Nanobody design against a Streptomycetaceae carrier domain-containing protein

An aspartate flanked by leucine, isoleucine and valine is the landmark of this site on a carrier domain-containing protein from Streptomycetaceae. It places a negative charge beside a hydrophobic stretch of helix, with more acidic residues in the surrounding helices and loops. The binder is a 124-residue nanobody (VHH). All structures and binding outcomes here are computed, not measured.

Target sequence: MSSIVIDERISEVLKEIAELPESFEIAAEQDLKADLNIDSLKLIDIVVQVEAVLDIELGDEFSRDLVTVGDLQRQVSEHVGA

Starting nanobody: DVQLVESGGGLVQPGGSLRLSCAASGFTSSIKAMSWFRQAPGKEREFIGAIVLSRGKAYYAVSEKGRFTISRDNSKNTLYLQMNSLRPEDTAVYYCAAVESLFRVYDPSYYDYWGQGTLVTVSS

Predicted starting complex, target first:
Amino acid sequence: MSSIVIDERISEVLKEIAELPESFEIAAEQDLKADLNIDSLKLIDIVVQVEAVLDIELGDEFSRDLVTVGDLQRQVSEHVGA
Amino acid sequence: DVQLVESGGGLVQPGGSLRLSCAASGFTSSIKAMSWFRQAPGKEREFIGAIVLSRGKAYYAVSEKGRFTISRDNSKNTLYLQMNSLRPEDTAVYYCAAVESLFRVYDPSYYDYWGQGTLVTVSS
């Protein structure tokens, strides 16, 4: 029931792809599309980069079910463990 | 030297299918992904999808999901685009491309290597 912690590496990927300042604070409740202006093509880039940076493979339908930053972190945590 | 040669384009009726090939040569370990793009007259080059070579996993533009399939024959170093249920709006020049970075795989300005393109015409 505690708030989800966003991996710093994921936060950096999000800011780079969304073209946000490094000082921008990424938070779990932010809507990827509405709050961060991440469209469907940028979502592809996010998935590719997260898989590369974390050396994991996300599911085939991963990007369709994502709404918030917290959704992204949750799915990544399920693949990395701990 | 990296070279990409597309083939398989042509005239096809709406509802038909077509399989494009991209013969690749001269690849080094620095090549990270191969992709398909298309460009209709008067429009910008549009991302169709990419395959990341290290994983063999394909990523697609949402609008093309379900009709187009990207695959690769590792033994022949050939990229394929299978197109089904073709529509007149699919008429375009189709390009194969390769890139040394996985950054913004959807953005054609980041691609290092391009084929000459192959024309697909879907005529009703």

Numbering runs sequentially along each chain and follows no antibody scheme. At the start, the nanobody's CDR2 loop meets target Glu51 through Arg55, Lys57 and Tyr59, while CDR3 lies across target Leu41, Asp45 and Val48 and reaches Glu16 and Glu19. Each variant is made from the working design, the best so far, and compared with it.

The first variant carries Y106V in CDR3 and is predicted to bind far more strongly than the start. Tyrosine lies against target Leu41, Lys42 and Asp45. Valine trades Lys42 for Ile44, and its backbone hydrogen bonds to Asp45. Nearby, binder Phe103 and Arg104 gain contact with target Ile17, and Arg104 gives up its backbone bond to target Asp45 while bonding to the backbone of target Glu16. The smaller side chain probably lets the loop settle closer to the helix. This becomes the working design.

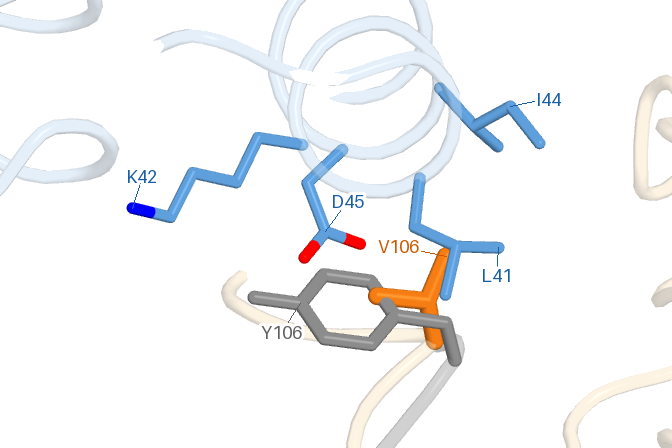
Y106V, with the old side chain in gray, the new one in orange, and target Leu41, Lys42, Ile44 and Asp45 in blue. In every panel, a dashed line is a polar contact in that particular model; only those that persist from model to model count as bonds in the text.

For F103Y in CDR3, the computed verdict is neutral for binding. Phenylalanine touches target Glu16 and Ile17, whereas tyrosine touches only Glu16. The added hydroxyl finds no hydrogen bond on the target, and the lost contact seems to cost little. Phe103 stays.

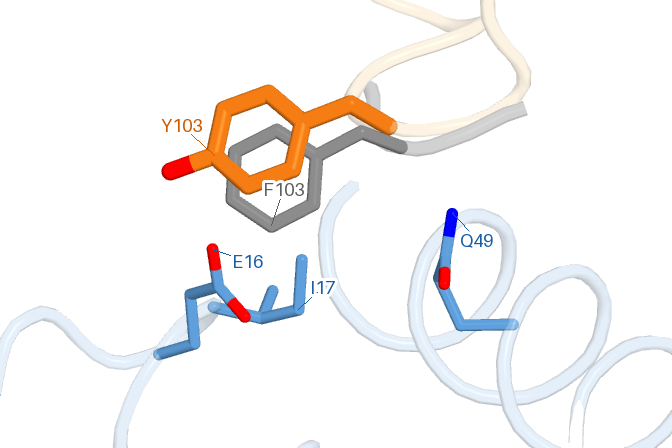
F103Y beside target Glu16, Ile17 and Gln49.

Together, Y59W in CDR2 and R104Y in CDR3 push predicted binding downward. Tryptophan covers more of the target, adding Ile44, Val47, Gly59 and Asp60, but loses the hydrogen bond to Glu51. Tyrosine at 104 hydrogen bonds to target Glu16 but gives up the Glu19 salt bridge and the Ile17 contact. Binder Val105 also leaves target Val48. Wider coverage apparently fails to repay these losses, though the two edits cannot be judged separately. Neither is kept.

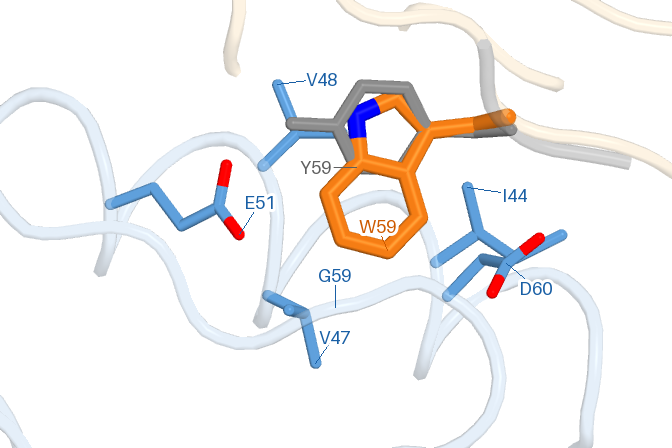
Y59W among target Ile44, Val47, Val48, Glu51, Gly59 and Asp60.

The V106M variant is predicted to bind far more weakly than the working design. Methionine keeps the contacts with target Leu41 and Asp45, including the backbone hydrogen bond, but misses Ile44. Binder Lys57 also slips off target Glu57. Both side chains are hydrophobic, so length and shape are the likely difference. Val106 stays.

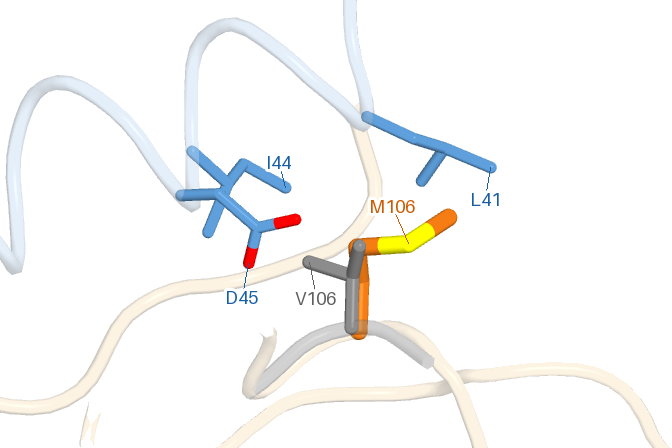
V106M beside target Leu41, Ile44 and Asp45.

For R55L in CDR2 with V106K in CDR3, the computed verdict is strongly destabilizing. The edits remove an arginine that pairs with target Asp55 and bonds to the backbone of Glu51 and Ile56, along with a valine seated on target Leu41 and Ile44. The variant cannot be placed reliably on the target, so there are no new contacts to interpret. Both edits are dropped.

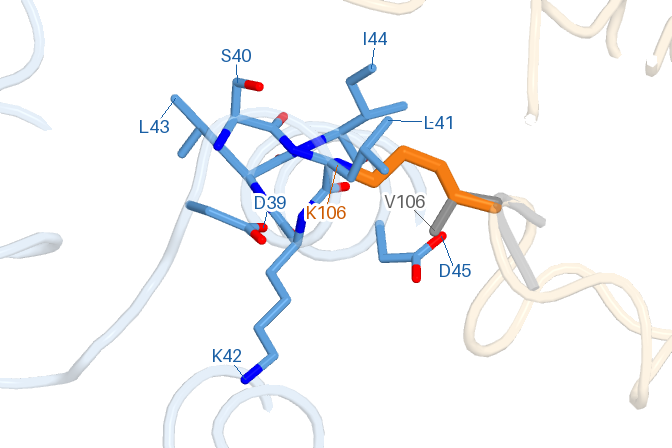
V106K, laid onto the earlier design's pose, beside target residues Asp39 through Asp45.

Combining R55K and F103L leaves predicted binding about where it is. Lysine keeps the hydrogen bonds to the target backbone at Glu51 and Ile56 but loses the Asp55 salt bridge. Leucine retains target Glu16 and Ile17 and adds Gln49, while binder Arg104 loses contact with Ile17. Both replacements may be tolerated, or their effects may cancel. The working design is unchanged.

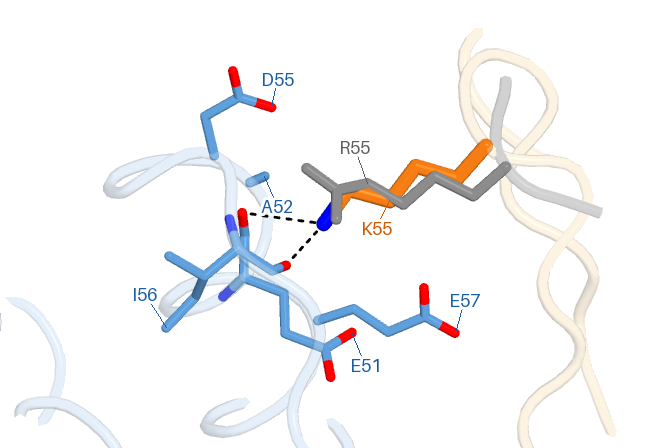
R55K near target Glu51, Asp55 and Ile56.

With K32R in CDR1 and R104K in CDR3, the nanobody is predicted to bind more strongly. Neither residue at position 32 makes lasting contact with the target. Lysine at 104 keeps the salt bridge to target Glu19, a natural partner for its positive charge, but sheds arginine's contacts with Glu16 and Ile17. The contacts do not explain the gain, and neither edit can claim it alone. Both enter the working design.

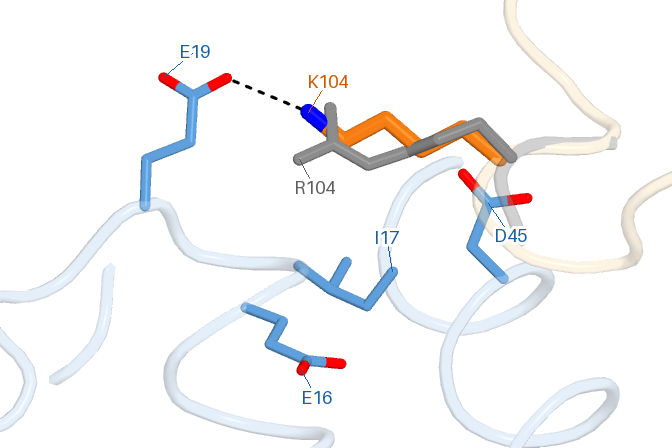
R104K with target Glu16, Ile17, Glu19 and Asp45.

For R55L alone, the computed verdict is destabilizing. Leucine rests against target Glu51 and Ala52, but its side chain cannot replace arginine's salt bridge to Asp55 or its hydrogen bonds to the backbone of Glu51 and Ile56. This acidic edge appears to prefer a long, positively charged donor, which fits the tolerated variant containing lysine. Arg55 stays.

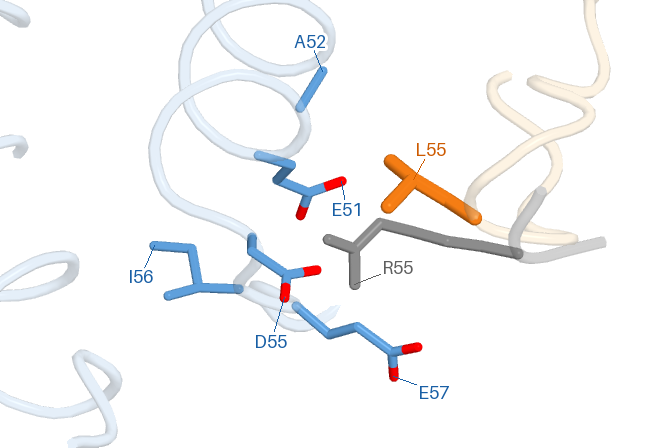
R55L near target Glu51, Ala52, Asp55 and Ile56.

Pairing F103L with V106Y sends predicted binding sharply downward. Leucine only grazes the target. Tyrosine returns to target Lys42, losing Ile44 and its own backbone bond to Asp45, and binder Val105 comes away from target Val48. The tyrosine is the likelier cause, since it reverses the first variant's single edit, though leucine may contribute. Neither is carried forward.

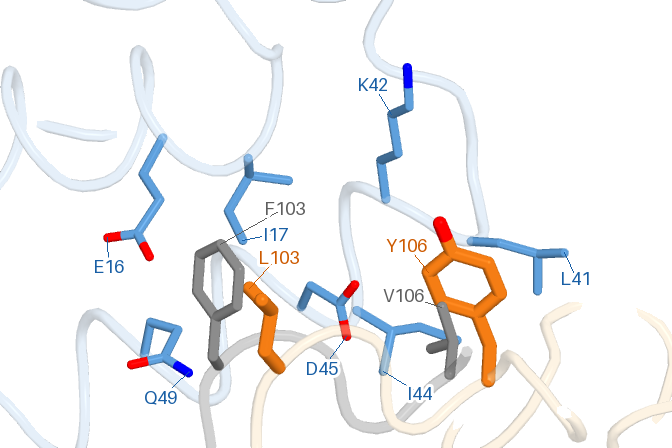
V106Y and F103L with target Glu16, Ile17, Leu41, Lys42, Ile44, Asp45 and Gln49.

The CDR3 edit L102Q gives a nanobody expected to bind more weakly than the working design. Leucine sits on target Val48, while the polar glutamine finds no stable partner. Its neighbors shift too: binder Phe103 moves from target Glu16 and Ile17 to Ala52, and binder Lys104 switches its salt bridge from target Glu19 to Glu16. Leu102 may therefore help position the loop, and it is retained.

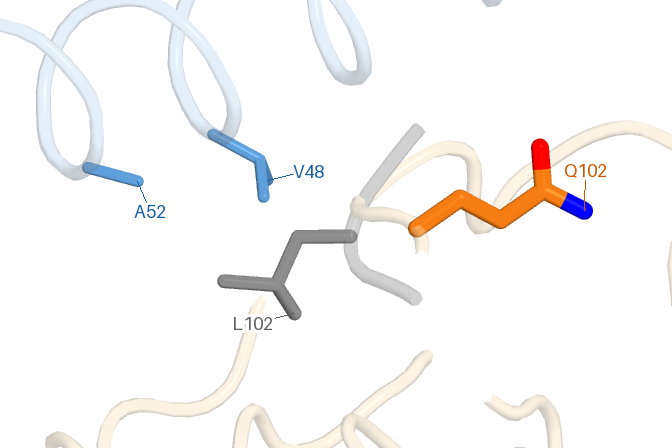
L102Q beside target Val48 and Ala52.

For K57Y in CDR2, the modelled verdict is neutral. Lysine forms a salt bridge with target Glu51 and bonds to the backbone of Leu58. Tyrosine instead hydrogen bonds to target Glu51 and the backbone of Gly59, and both side chains touch target Glu57. Binder Arg55 moves its salt bridge from target Asp55 to Glu51, perhaps compensating for the missing charge. The working design keeps Lys57.

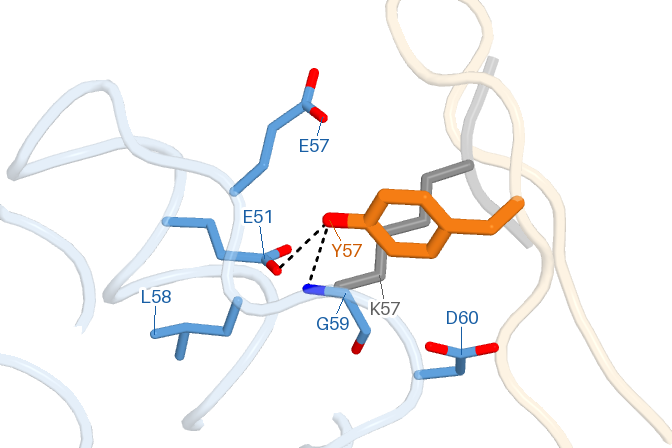
K57Y with target Glu51, Glu57, Leu58 and Gly59.

In CDR3, V105R drives predicted binding far downward. Arginine preserves both the backbone hydrogen bond to target Asp45 and the contact with Val48. In the framework, binder Lys65 gains a salt bridge to target Glu61 but also approaches the like charge of target Arg64. These changes do not account for so large a loss, although a bulky charged group may sit poorly against Val48. Val105 stays.

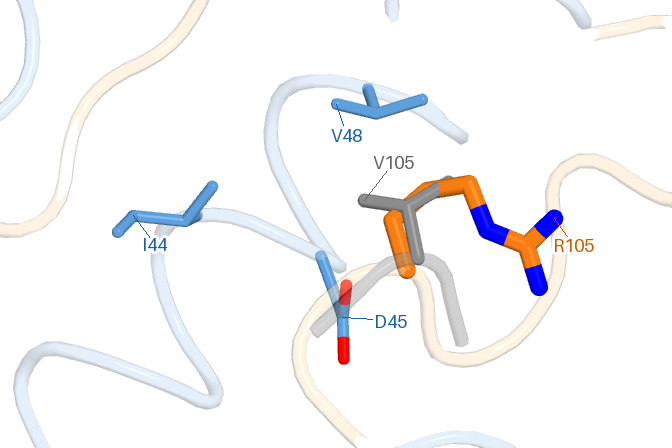
V105R beside target Ile44, Asp45 and Val48.

The V106W variant is predicted to bind much more weakly. Tryptophan touches target Leu41 and Asp45 but loses Ile44 and the backbone bond to Asp45. The backbones of binder Leu102 and Lys104 now bond to target Gln49 and Asp45 respectively, as those positions do in the starting design. A large ring seems to force the loop back toward that arrangement, and the edit is dropped.

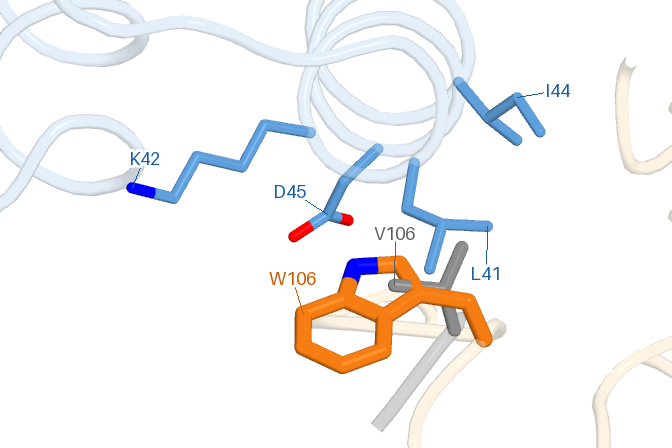
V106W with target Leu41, Lys42, Ile44 and Asp45.

For V105A, the computed verdict is destabilizing. Alanine keeps the backbone hydrogen bond to target Asp45 but no longer reaches Val48. With no other contact changing, this suggests that hydrophobic contact with Val48 matters in its own right. The working design keeps Val105.

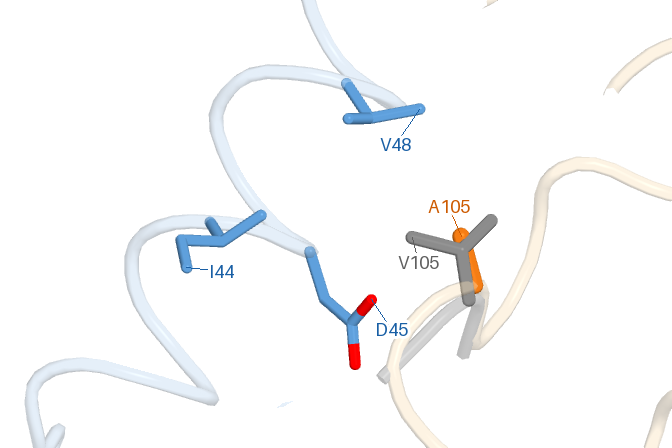
V105A near target Ile44, Asp45 and Val48.

V106T pushes predicted binding upward. Threonine has nearly the shape of valine and preserves its contacts with target Leu41, Ile44 and Asp45, along with the backbone bond. Its hydroxyl adds a side-chain hydrogen bond to Asp45, and binder Lys104 also comes to rest against that aspartate. The gain plausibly comes from giving the carboxylate a donor without disturbing the fit. Thr106 joins the working design.

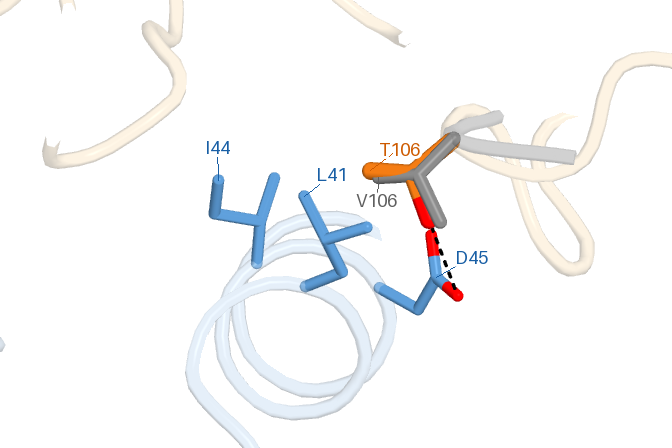
V106T beside target Leu41, Ile44 and Asp45.

With T106Y, the nanobody is expected to bind far more weakly. Tyrosine again exchanges target Ile44 for Lys42 and forfeits threonine's hydrogen bonds to Asp45. Binder Lys104 loses target Ile17, and binder Val105 loses target Val48. A hydroxyl at the end of a large ring is apparently no substitute for one near the backbone. Thr106 stays.

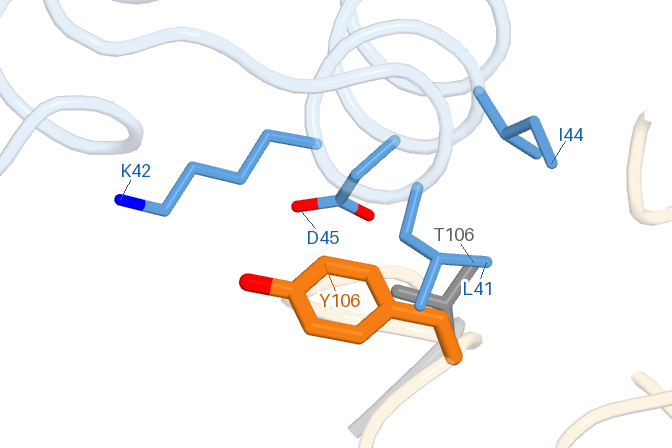
T106Y with target Leu41, Lys42, Ile44 and Asp45.

For V105I, the modelled verdict is neutral. Isoleucine makes the same backbone bond to target Asp45 and the same contact with Val48. The position seems to accept a slightly larger branched hydrophobic residue without profiting from it, so Val105 remains.

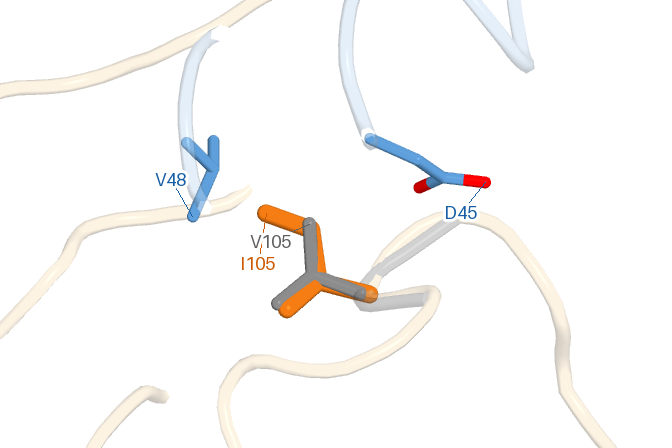
V105I beside target Asp45 and Val48.

T106M pulls predicted binding steeply downward. Methionine holds on to target Leu41 and the backbone bond to Asp45, but loses Ile44 and the side-chain hydrogen bond. The binder's framework residue Phe47 also parts from target Leu41. As with V106M, the backbone bond appears insufficient without a compact side chain. The edit is not kept.

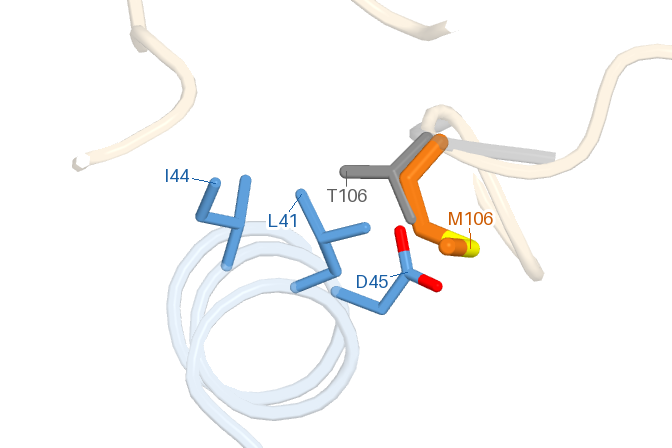
T106M near target Leu41, Ile44 and Asp45.

The T106R variant is predicted to bind far more weakly than the working design. Arginine forms a salt bridge with target Asp45 and keeps the backbone bond, yet both it and binder Tyr59 lose target Ile44. Binder Phe47 and Lys104 also lose target Leu41 and Ile17 respectively. Charge pairing and some added CDR2 contacts apparently cannot offset the poorer hydrophobic fit. Thr106 stays.

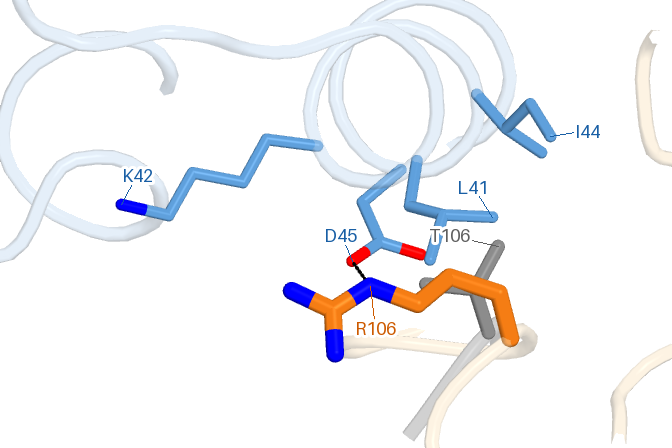
T106R with target Leu41, Lys42, Ile44 and Asp45.

The best design overall carries K32R, R104K and Y106T relative to the start. It is predicted to bind far more strongly than the starting nanobody, and its interface is modelled with confidence.

Final nanobody: DVQLVESGGGLVQPGGSLRLSCAASGFTSSIRAMSWFRQAPGKEREFIGAIVLSRGKAYYAVSEKGRFTISRDNSKNTLYLQMNSLRPEDTAVYYCAAVESLFKVTDPSYYDYWGQGTLVTVSS

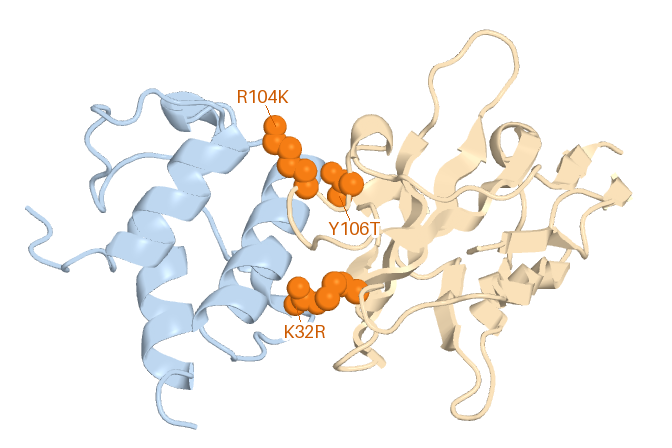
The whole final complex, with the target in pale blue, the binder in pale orange and the side chains that differ from the start as orange spheres.

Against this target, the predictions most clearly favor a small, beta-branched residue at binder position 106, touching target Leu41 and Ile44 while its backbone bonds to Asp45. Threonine does best among those tried, probably because its hydroxyl also engages Asp45. Beside it, they favor aliphatic side chains on target Val48: leucine at binder position 102, and valine or isoleucine at 105. Position 103 appears more forgiving, with phenylalanine and tyrosine about level.

Around that core, the favored designs meet the target's acids with positive charges and hydrogen bond donors. Binder Lys104 pairs with target Glu19, binder Arg55 with target Asp55, and binder Lys57 and Tyr59 with target Glu51, although tyrosine serves about as well at 57. The advantage of Lys104 is seen only together with Arg32. The predictions argue against long or aromatic side chains at 106, arginine or alanine at 105, glutamine at 102, leucine at 55, and the combination of Trp59 and Tyr104. Acidic as the site is, they favor positive charge at its rim and compact, uncharged side chains at its center.